Biochemist: The target, H/ACA ribonucleoprotein complex subunit 2, ends in a phenylalanine, an aromatic ring at the very tip of its chain. The binder is a nanobody.

Target sequence: MRYSNDTDCNSKIFPLAEKELQNKLIEFVQQAQQNGFVKKGANEATKALNRGKADIVIIAADTKPIEIVLHLPILCEDKNVPYVFVGSKAALGRACGVSRDVIAVAIINDKGKSAPSVETMKDEIEKLLF

Starting nanobody: QVQLVETGGGLVQTGGSLRLSCKASGRSSDLIRMGWFRQAPGKERDFVAKIKFSFDHETYADSVKGRFTISRDNASNMVYLLMNNLKPEDTAVYYCAARSLRDSGRIRNFREVYWGQGTQVTVSS

Folding the sequences together gives this model.
């Protein structure tokens, strides 16, 4: 992971996953969706965070206007939940199994169960989430 | 404004140890985490370790796991990096960094990062 200047760390869409991690995140979301651990949408992610159910939040950096998702990083920090931006809301929608764009998802825990590989993915996100 | 001051750098032989310290001063009550980065000559600045203040949760780069320990004095916003079993490839300028979190209501920049000036660590053969 790369920290070449302060402007990247101060970006509204920080941290933005690089291509390899974006592919891993998309596959992770697909698997989590198949196992019933995904909440789709900014409002649903907000609810999951407030209820203490969110393990990871993934946000689309191409959301227009971006301001409609910018409360999510702040809330994730408050709740100690790893978060990361990916480049495409269309790709996030496809990973969730829907034909529409999805601007944010929360990966949830439910009744003591977690999505497959969630701890590995948290560790990967934490290394870039400064 | 937050000021970060690093101390503890120096020259050490392979296999040796150093402890870096970073003191945050100024408006440091908004800080949510601090960490260490390093930059070797000709290379980009790389993540080394961080600690989240609310939970004392530590994260390490793979290259330093098991050798480096980050810790915090909760009372003073002081953060330490204990570096054991040092190798020549650990030679770099080490930078302390801190992230603040501010309410979006009145402040345009919600998540500022502050950097120290850096301290040189040189590991000789």
């Amino acid at each position: 992971m790369r920290y070449s200047n302060d402007t990247d760390c101060n970006s509204k869409i920080f941290p933005l996953a690089e291509k390899e991690l974006q592919n891993k995140l998309i596959e992770f979301v697909q698997q989590a969706q198949q196992n019933g651990f995904v909440k789709k949408g900014a409002n649903e992610a907000t609810k999951a965070l407030n209820r203490g159910k969110a393990d990871i939040v993934i946000i689309a950096a191409d959301t227009k206007p971006i301001e409609i998702v910018l409360h999510l990083p702040i809330l994730c920090e408050d709740k100690n939940v790893p978060y990361v931006f990916v480049g495409s809301k269309a790709a996030l929608g496809r990973a969730c199994g829907v034909s529409r764009d999805v601007i944010a998802v929360a990966i949830i825990n439910d009744k003591g169960k977690s999505a497959p590989s969630v701890e590995t993915m948290k560790d990967e996100i934490e290394k870039l989430l400064f | 404004q937050v000021q970060l001051v690093e101390t503890g750098g120096g020259l050490v032989q392979t296999g040796g140890s150093l402890r870096l310290s970073c003191k945050a001063s100024g408006r440091s009550s908004d800080l949510i985490r601090m960490g260490w980065f390093r930059q070797a000559p000709g290379k980009e600045r790389d993540f080394v370790a961080k600690i989240k203040f609310s939970f004392d949760h530590e994260t390490y780069a793979d290259s330093v796991k098991g050798r480096f320990t980050i810790s915090r004095d909760n009372a003073s916003n002081m953060v330490y990096l204990l570096m054991n079993n040092l190798k020549p490839e650990d030679t770099a300028v080490y930078y302390c960094a801190a992230r603040s979190l501010r309410d979006s209501g009145r402040i345009r920049n919600f998540r500022e990062v502050y950097w120290g000036q850096g301290t040189q660590v040189t590991v000789s053969s």

How do they meet?

Structural biologist: All the structures and effects we discuss are predicted, with no binding measurements behind them. Numbering runs sequentially along each chain. That phenylalanine, target Phe130, lies against binder Arg33, Phe37, Lys50, Ala97, Arg99 and Val113. The binder's CDR2 loop and framework meet target Glu126 and Lys127, while CDR3 reaches a target helix carrying Pro73, Ile74 and Glu77. Each trial changes the template, our best design so far.

Biochemist: What happens to binding with binder Glu112 to Lys, in CDR3?

Structural biologist: It is predicted to go down, so the template stands. Either side chain only grazes target Asn10. Reversing the charge may matter, but the contacts don't explain the loss.

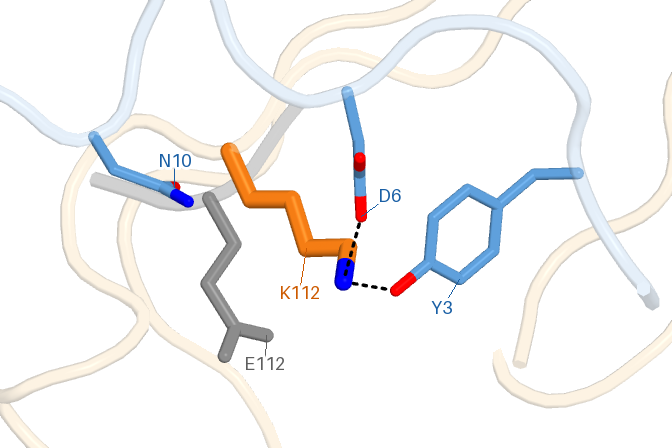
Glu112 to Lys, with the old side chain gray, the new one orange, and target Tyr3, Asp6 and Asn10 blue. Each close-up shows one of several predicted models, with close polar atoms joined by dashes; the text follows the consensus of the predictions, so the two can differ.

Biochemist: What's the effect of Ala98 to Asp?

Structural biologist: Negative, and strongly so in the prediction. This CDR3 position only brushes target Phe130 before and after, but the binder shifts and its Leu101 leaves target Ile74. A carboxylate may be hard to accommodate at the base of the loop.

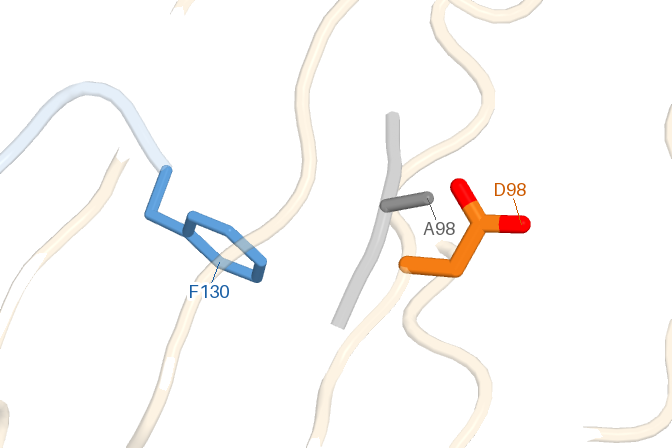
Ala98 to Asp, shown with target Phe130.

Biochemist: Your verdict on Glu112 to Tyr: a help, a hindrance or neither?

Structural biologist: A large predicted hindrance. The glutamate makes only glancing contact with target Asn10, and the tyrosine variant can't be placed reliably on the target, so there are no new contacts to interpret.

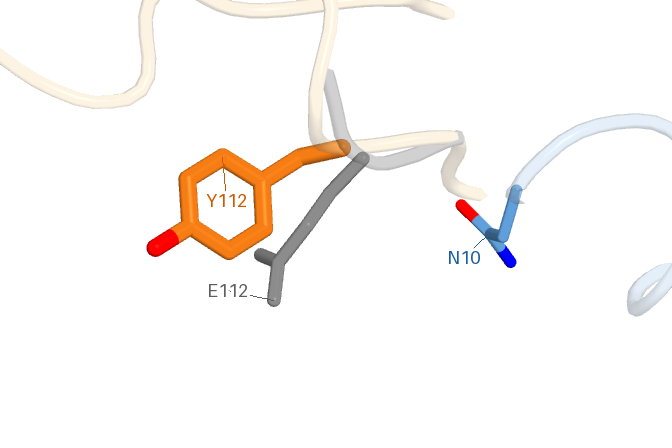
Glu112 to Tyr, laid onto the template's pose, with target Asn10.

Biochemist: What happens with Met34 to Phe, in CDR1?

Structural biologist: Computed binding falls steeply. Both residues hardly reach target Phe130. Elsewhere, binder Arg33 gains contact with target Leu129, but binder Lys50 stops resting against target Glu126, and binder Asp62 loses its salt bridge to target Lys127. The rigid ring may disturb how the nanobody presents those side chains.

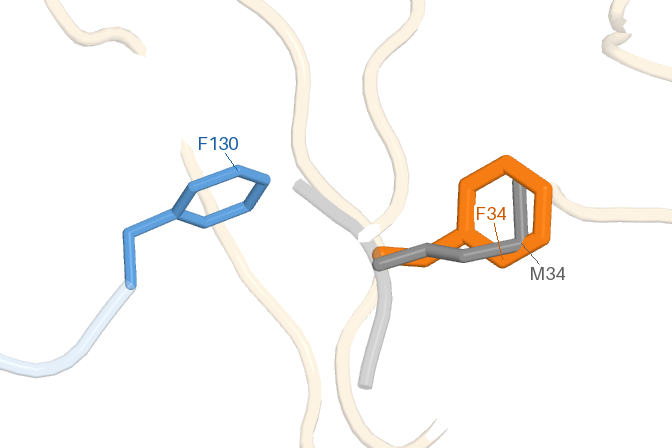
Met34 to Phe, shown with target Phe130.

Biochemist: The effect of Arg111 to Leu?

Structural biologist: Neutral, as modelled, so the template stays. This CDR3 arginine hydrogen-bonds to target Tyr83 and the backbone of Lys12 and Phe14, and lies against Pro73 and Ile74. Leucine merely skims target Asn10, Phe14 and Tyr83. Apparently the arginine's contacts bring little net benefit, perhaps because fixing a long, charged side chain in place has its own cost.

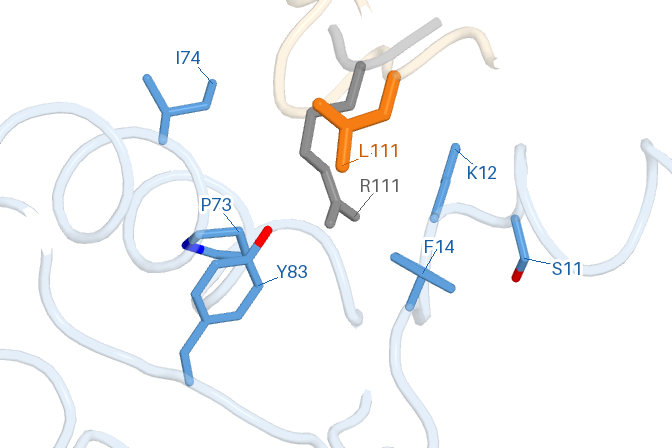
Arg111 to Leu, with target Lys12, Phe14, Pro73, Ile74 and Tyr83.

Biochemist: Is Arg99 to Leu a help, a hindrance or neither?

Structural biologist: A hindrance, by prediction. From CDR3, arginine hydrogen-bonds to the backbone of target Cys9 and Phe130 and leans on Phe14 and Phe130. Leucine's side chain can't make those bonds and scarcely meets Phe130. Contacts gained elsewhere, including binder Asp103 against target Ile74, seem not to compensate.

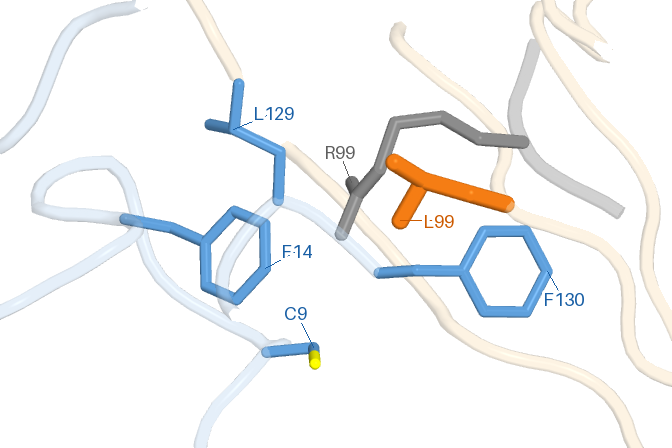
Arg99 to Leu, with target Cys9, Phe14, Leu129 and Phe130.

Biochemist: What happens to binding with Val113 to Ile?

Structural biologist: It is expected to go up, and this becomes the template. The CDR3 valine touches target Cys9 and Phe130, with its backbone hydrogen-bonded to Asn10. Isoleucine keeps only the Phe130 contact. Its extra carbon may fill the space beside the ring better, though the contacts alone don't establish that.

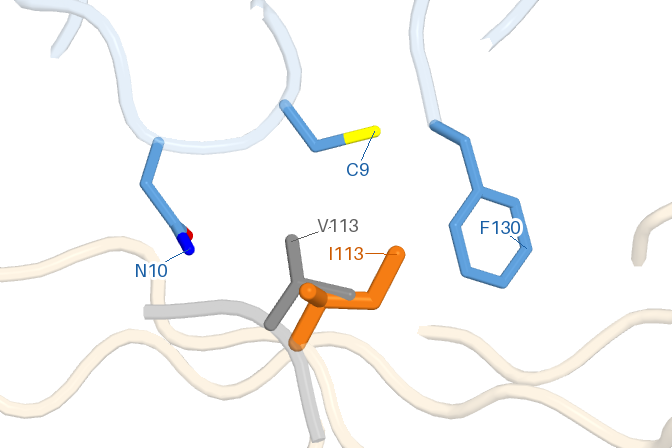
Val113 to Ile, with target Cys9, Asn10 and Phe130.

Biochemist: What's the effect of Asn109 to Tyr?

Structural biologist: Positive in the prediction, so it joins Ile113 in the template. This CDR3 asparagine has no lasting target contact, whereas tyrosine settles against target Ile74. Covering that hydrophobic side chain plausibly explains the gain. Binder Ile107 also meets target Glu67, while binder Arg99 and Arg111 give up hydrogen bonds to the backbone of target Cys9 and Phe14, respectively.

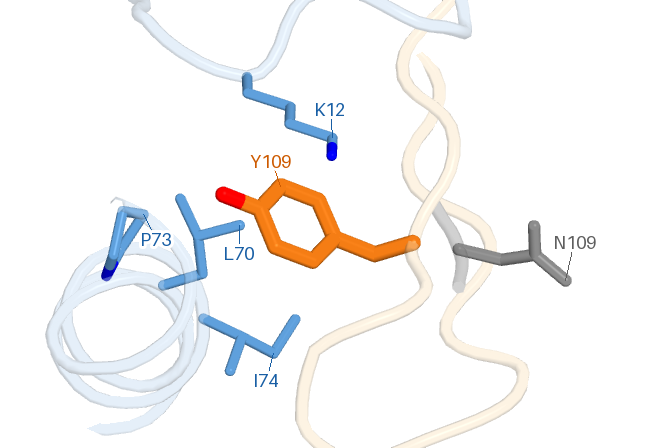
Asn109 to Tyr, with target Lys12, Leu70, Pro73 and Ile74.

Biochemist: Could you give me your verdict on Arg99 to Asp?

Structural biologist: A severe hindrance to predicted binding. Aspartate still touches target Phe130 but loses arginine's hydrogen bond to its backbone. Binder Arg33 loses its bond there too, amid other rearrangements. Since Phe130 ends the chain, its terminal carboxylate probably welcomes a positive donor and repels an acid, which would also fit leucine's poor showing.

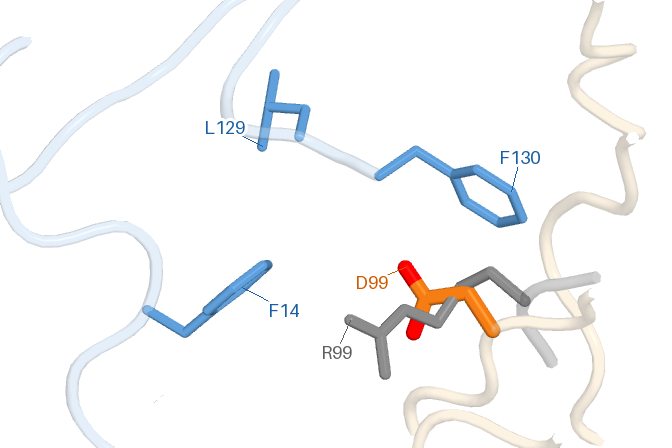
Arg99 to Asp, with target Phe14, Leu129 and Phe130.

Biochemist: What happens with Arg33 to Asn, in CDR1?

Structural biologist: Modelled binding drops sharply. Arginine forms a salt bridge with target Glu77, hydrogen-bonds to the backbone of Leu129 and Phe130, and rests against Phe130. Asparagine retains only the packing, and binder Leu101 comes away from target Ile74. A short, neutral side chain presumably can't link the helix to the chain's end.

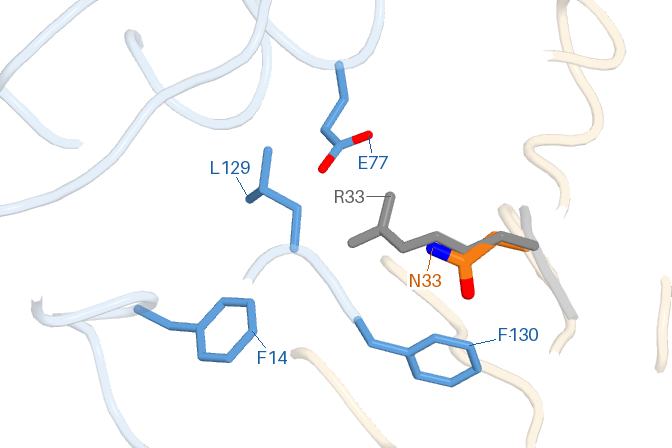
Arg33 to Asn, with target Phe14, Glu77, Leu129 and Phe130.

Biochemist: And the effect of Ala98 to Met?

Structural biologist: Negative, as computed. Methionine, like alanine, only grazes target Phe130, so the contacts offer no explanation. Taken with the aspartate result, it suggests this position prefers a small side chain.

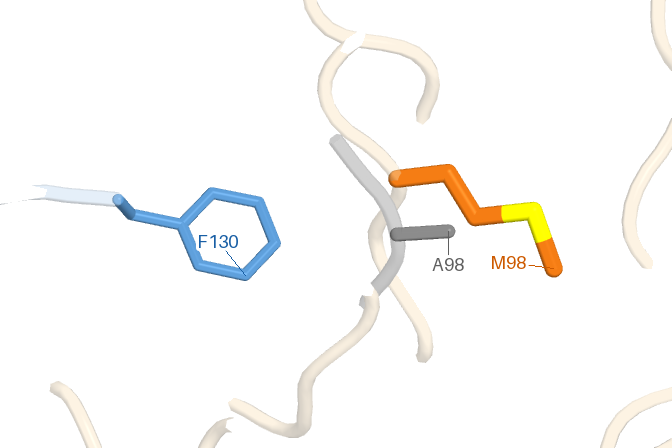
Ala98 to Met, shown with target Phe130.

Biochemist: Does Ile113 to Trp help, hinder or do neither?

Structural biologist: It is predicted to hinder greatly. Tryptophan keeps the packing against target Phe130 and even adds a hydrogen bond to its backbone. But binder Ile107 leaves target Glu67, and binder Arg111 loses a hydrogen bond to the backbone of target Ser11. The bulky ring may unsettle the rest of CDR3.

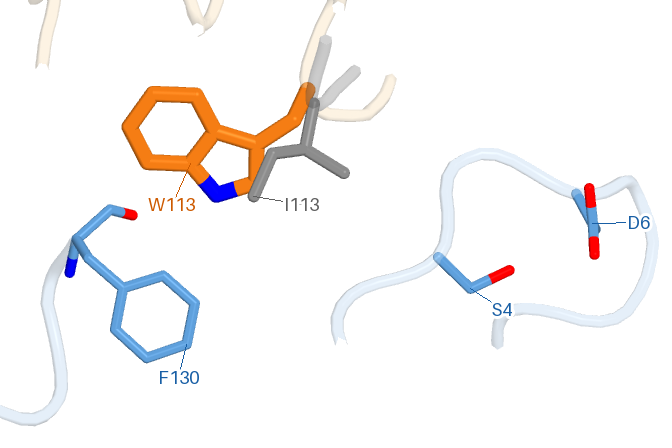
Ile113 to Trp, with target Ser4, Asp6 and Phe130.

Biochemist: What happens to binding with Arg111 to Thr?

Structural biologist: It goes up in the prediction, and the change enters the template. Arginine here touches target Phe14 and bonds to the Ser11 backbone, while threonine has no consistent target partner. The binder shifts, bringing its Arg108 against target Ile74 and into a salt bridge with Asp78, and its Phe110 onto target Pro73. Binder Leu101, Ile107 and Trp115 lose contact with target Glu77, Glu67 and Tyr3, respectively.

The gain therefore looks indirect. Leucine is neutral in an earlier template, so removing arginine may not suffice: threonine's shape or the intervening changes could matter.

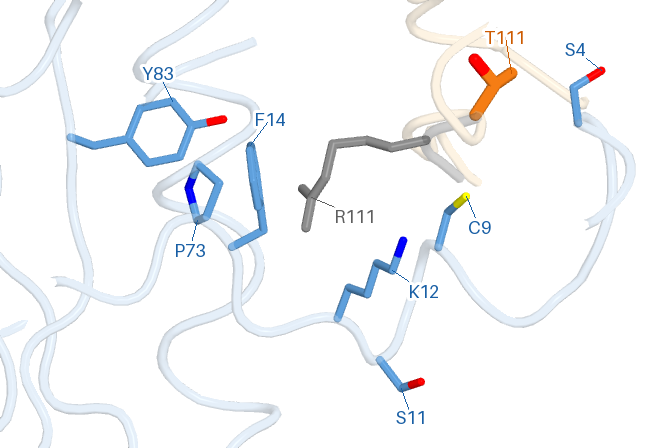
Arg111 to Thr, with target Ser11, Lys12, Phe14, Pro73 and Tyr83.

Biochemist: What's the effect of Ile113 to Met?

Structural biologist: Strongly negative, as modelled. Both residues touch target Phe130, but the binder moves. Its Arg108 loses target Ile74 and Asp78, and its Arg33 loses the bond to the Phe130 backbone, although new contacts appear, such as binder Tyr109 with target Pro73. Across valine, isoleucine, tryptophan and methionine, I infer a preference for a compact, branched side chain, with isoleucine fitting best.

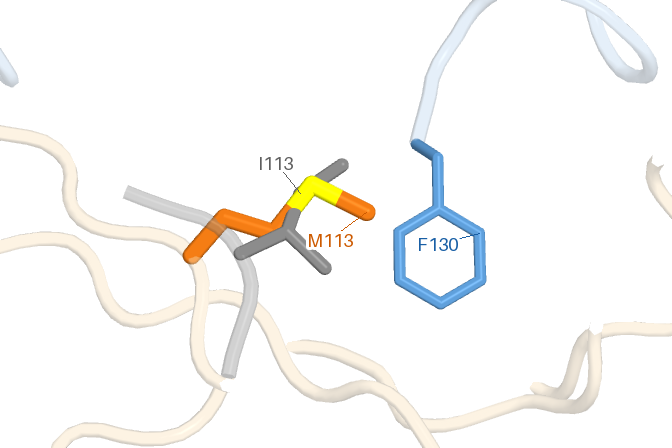
Ile113 to Met, shown with target Phe130.

Biochemist: Your verdict on Arg102 to Leu?

Structural biologist: Neither help nor hindrance is predicted, so the template keeps arginine. Neither residue holds on to the target from this CDR3 position. Binder Ile113 and Trp115 pick up contact with target Tyr3, to no evident advantage.

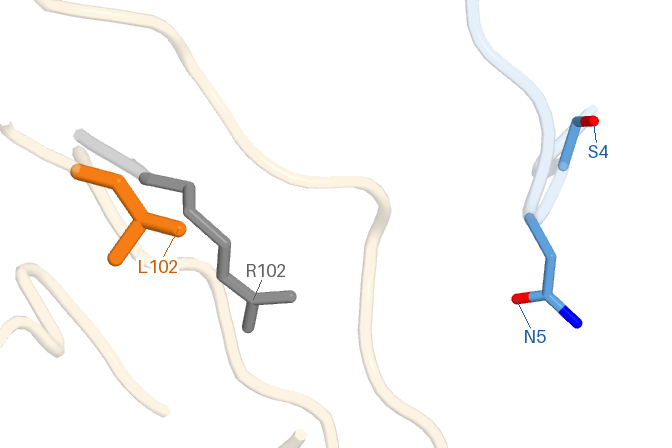
Arg102 to Leu, with target Ser4 and Asn5.

Biochemist: What happens with Phe110 to Tyr?

Structural biologist: Binding is expected to go down. This CDR3 phenylalanine lies across target Pro73, Ile74 and Glu77. Tyrosine hydrogen-bonds to target Glu77 and Tyr83 but keeps only the packing against Glu77. Satisfying the hydroxyl may draw the ring off the hydrophobic patch.

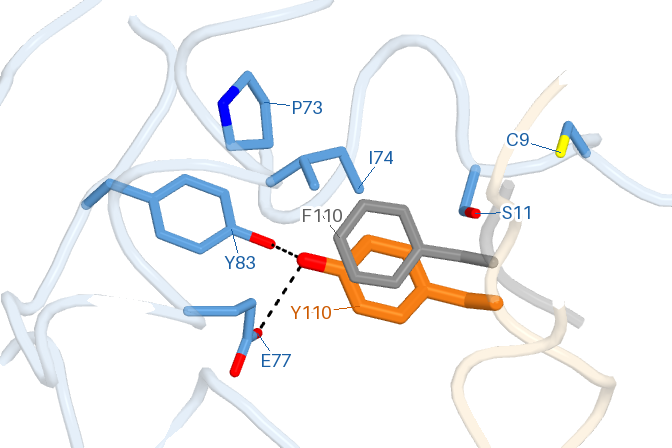
Phe110 to Tyr, with target Pro73, Ile74, Glu77 and Tyr83.

Biochemist: Which design comes out best overall?

Structural biologist: The one carrying Val113 to Ile, Asn109 to Tyr and Arg111 to Thr. It is predicted to bind far better than the starting nanobody, and its interface is modelled with confidence.

Final sequence: QVQLVETGGGLVQTGGSLRLSCKASGRSSDLIRMGWFRQAPGKERDFVAKIKFSFDHETYADSVKGRFTISRDNASNMVYLLMNNLKPEDTAVYYCAARSLRDSGRIRYFTEIYWGQGTQVTVSS

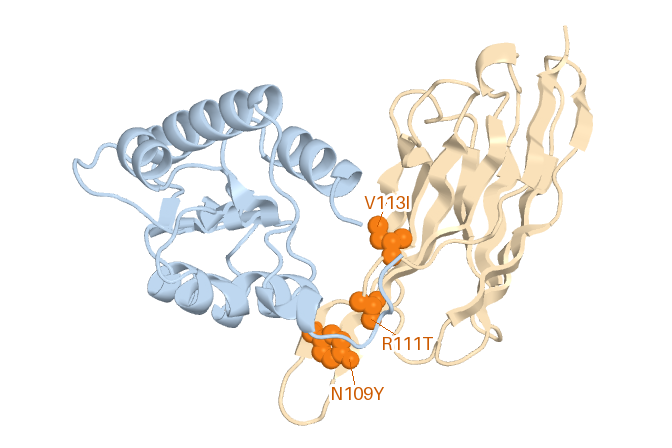
The whole final complex, with the target pale blue, the binder pale orange, and side chains differing from the start as orange spheres.

Biochemist: So what does this target want from a binder?

Structural biologist: The predictions favor surrounding target Phe130 with both hydrophobic and positive groups. Binder Phe37, Ala97 and Ile113 supply the packing, while Arg33 and Arg99 donate hydrogen bonds to its backbone, with Arg33 also bridging to target Glu77.

On the helix, they favor hydrophobic cover for target Pro73 and Ile74, supplied by binder Phe110 with Leu101, and a positive partner for target Asp78, here binder Arg108. Tyrosine at binder position 109 and threonine at 111 are favored when introduced, though neither is a steady contact in the final complex, so they may act through the loop's shape.

Binder Lys50 and Lys52 pair with target Glu126, binder Asp62 and Lys65 with target Lys127 and Asp123, and binder Phe55 rests on target Asn80, but no trial tests those positions directly.

The predictions argue against replacing binder Arg33 or Arg99 with shorter neutral or acidic residues, enlarging Ala98, putting phenylalanine at 34, methionine or tryptophan at 113, or lysine or tyrosine at 112, and adding a hydroxyl to Phe110. They favor keeping the packing across the whole loop over gaining a hydrogen bond at its expense.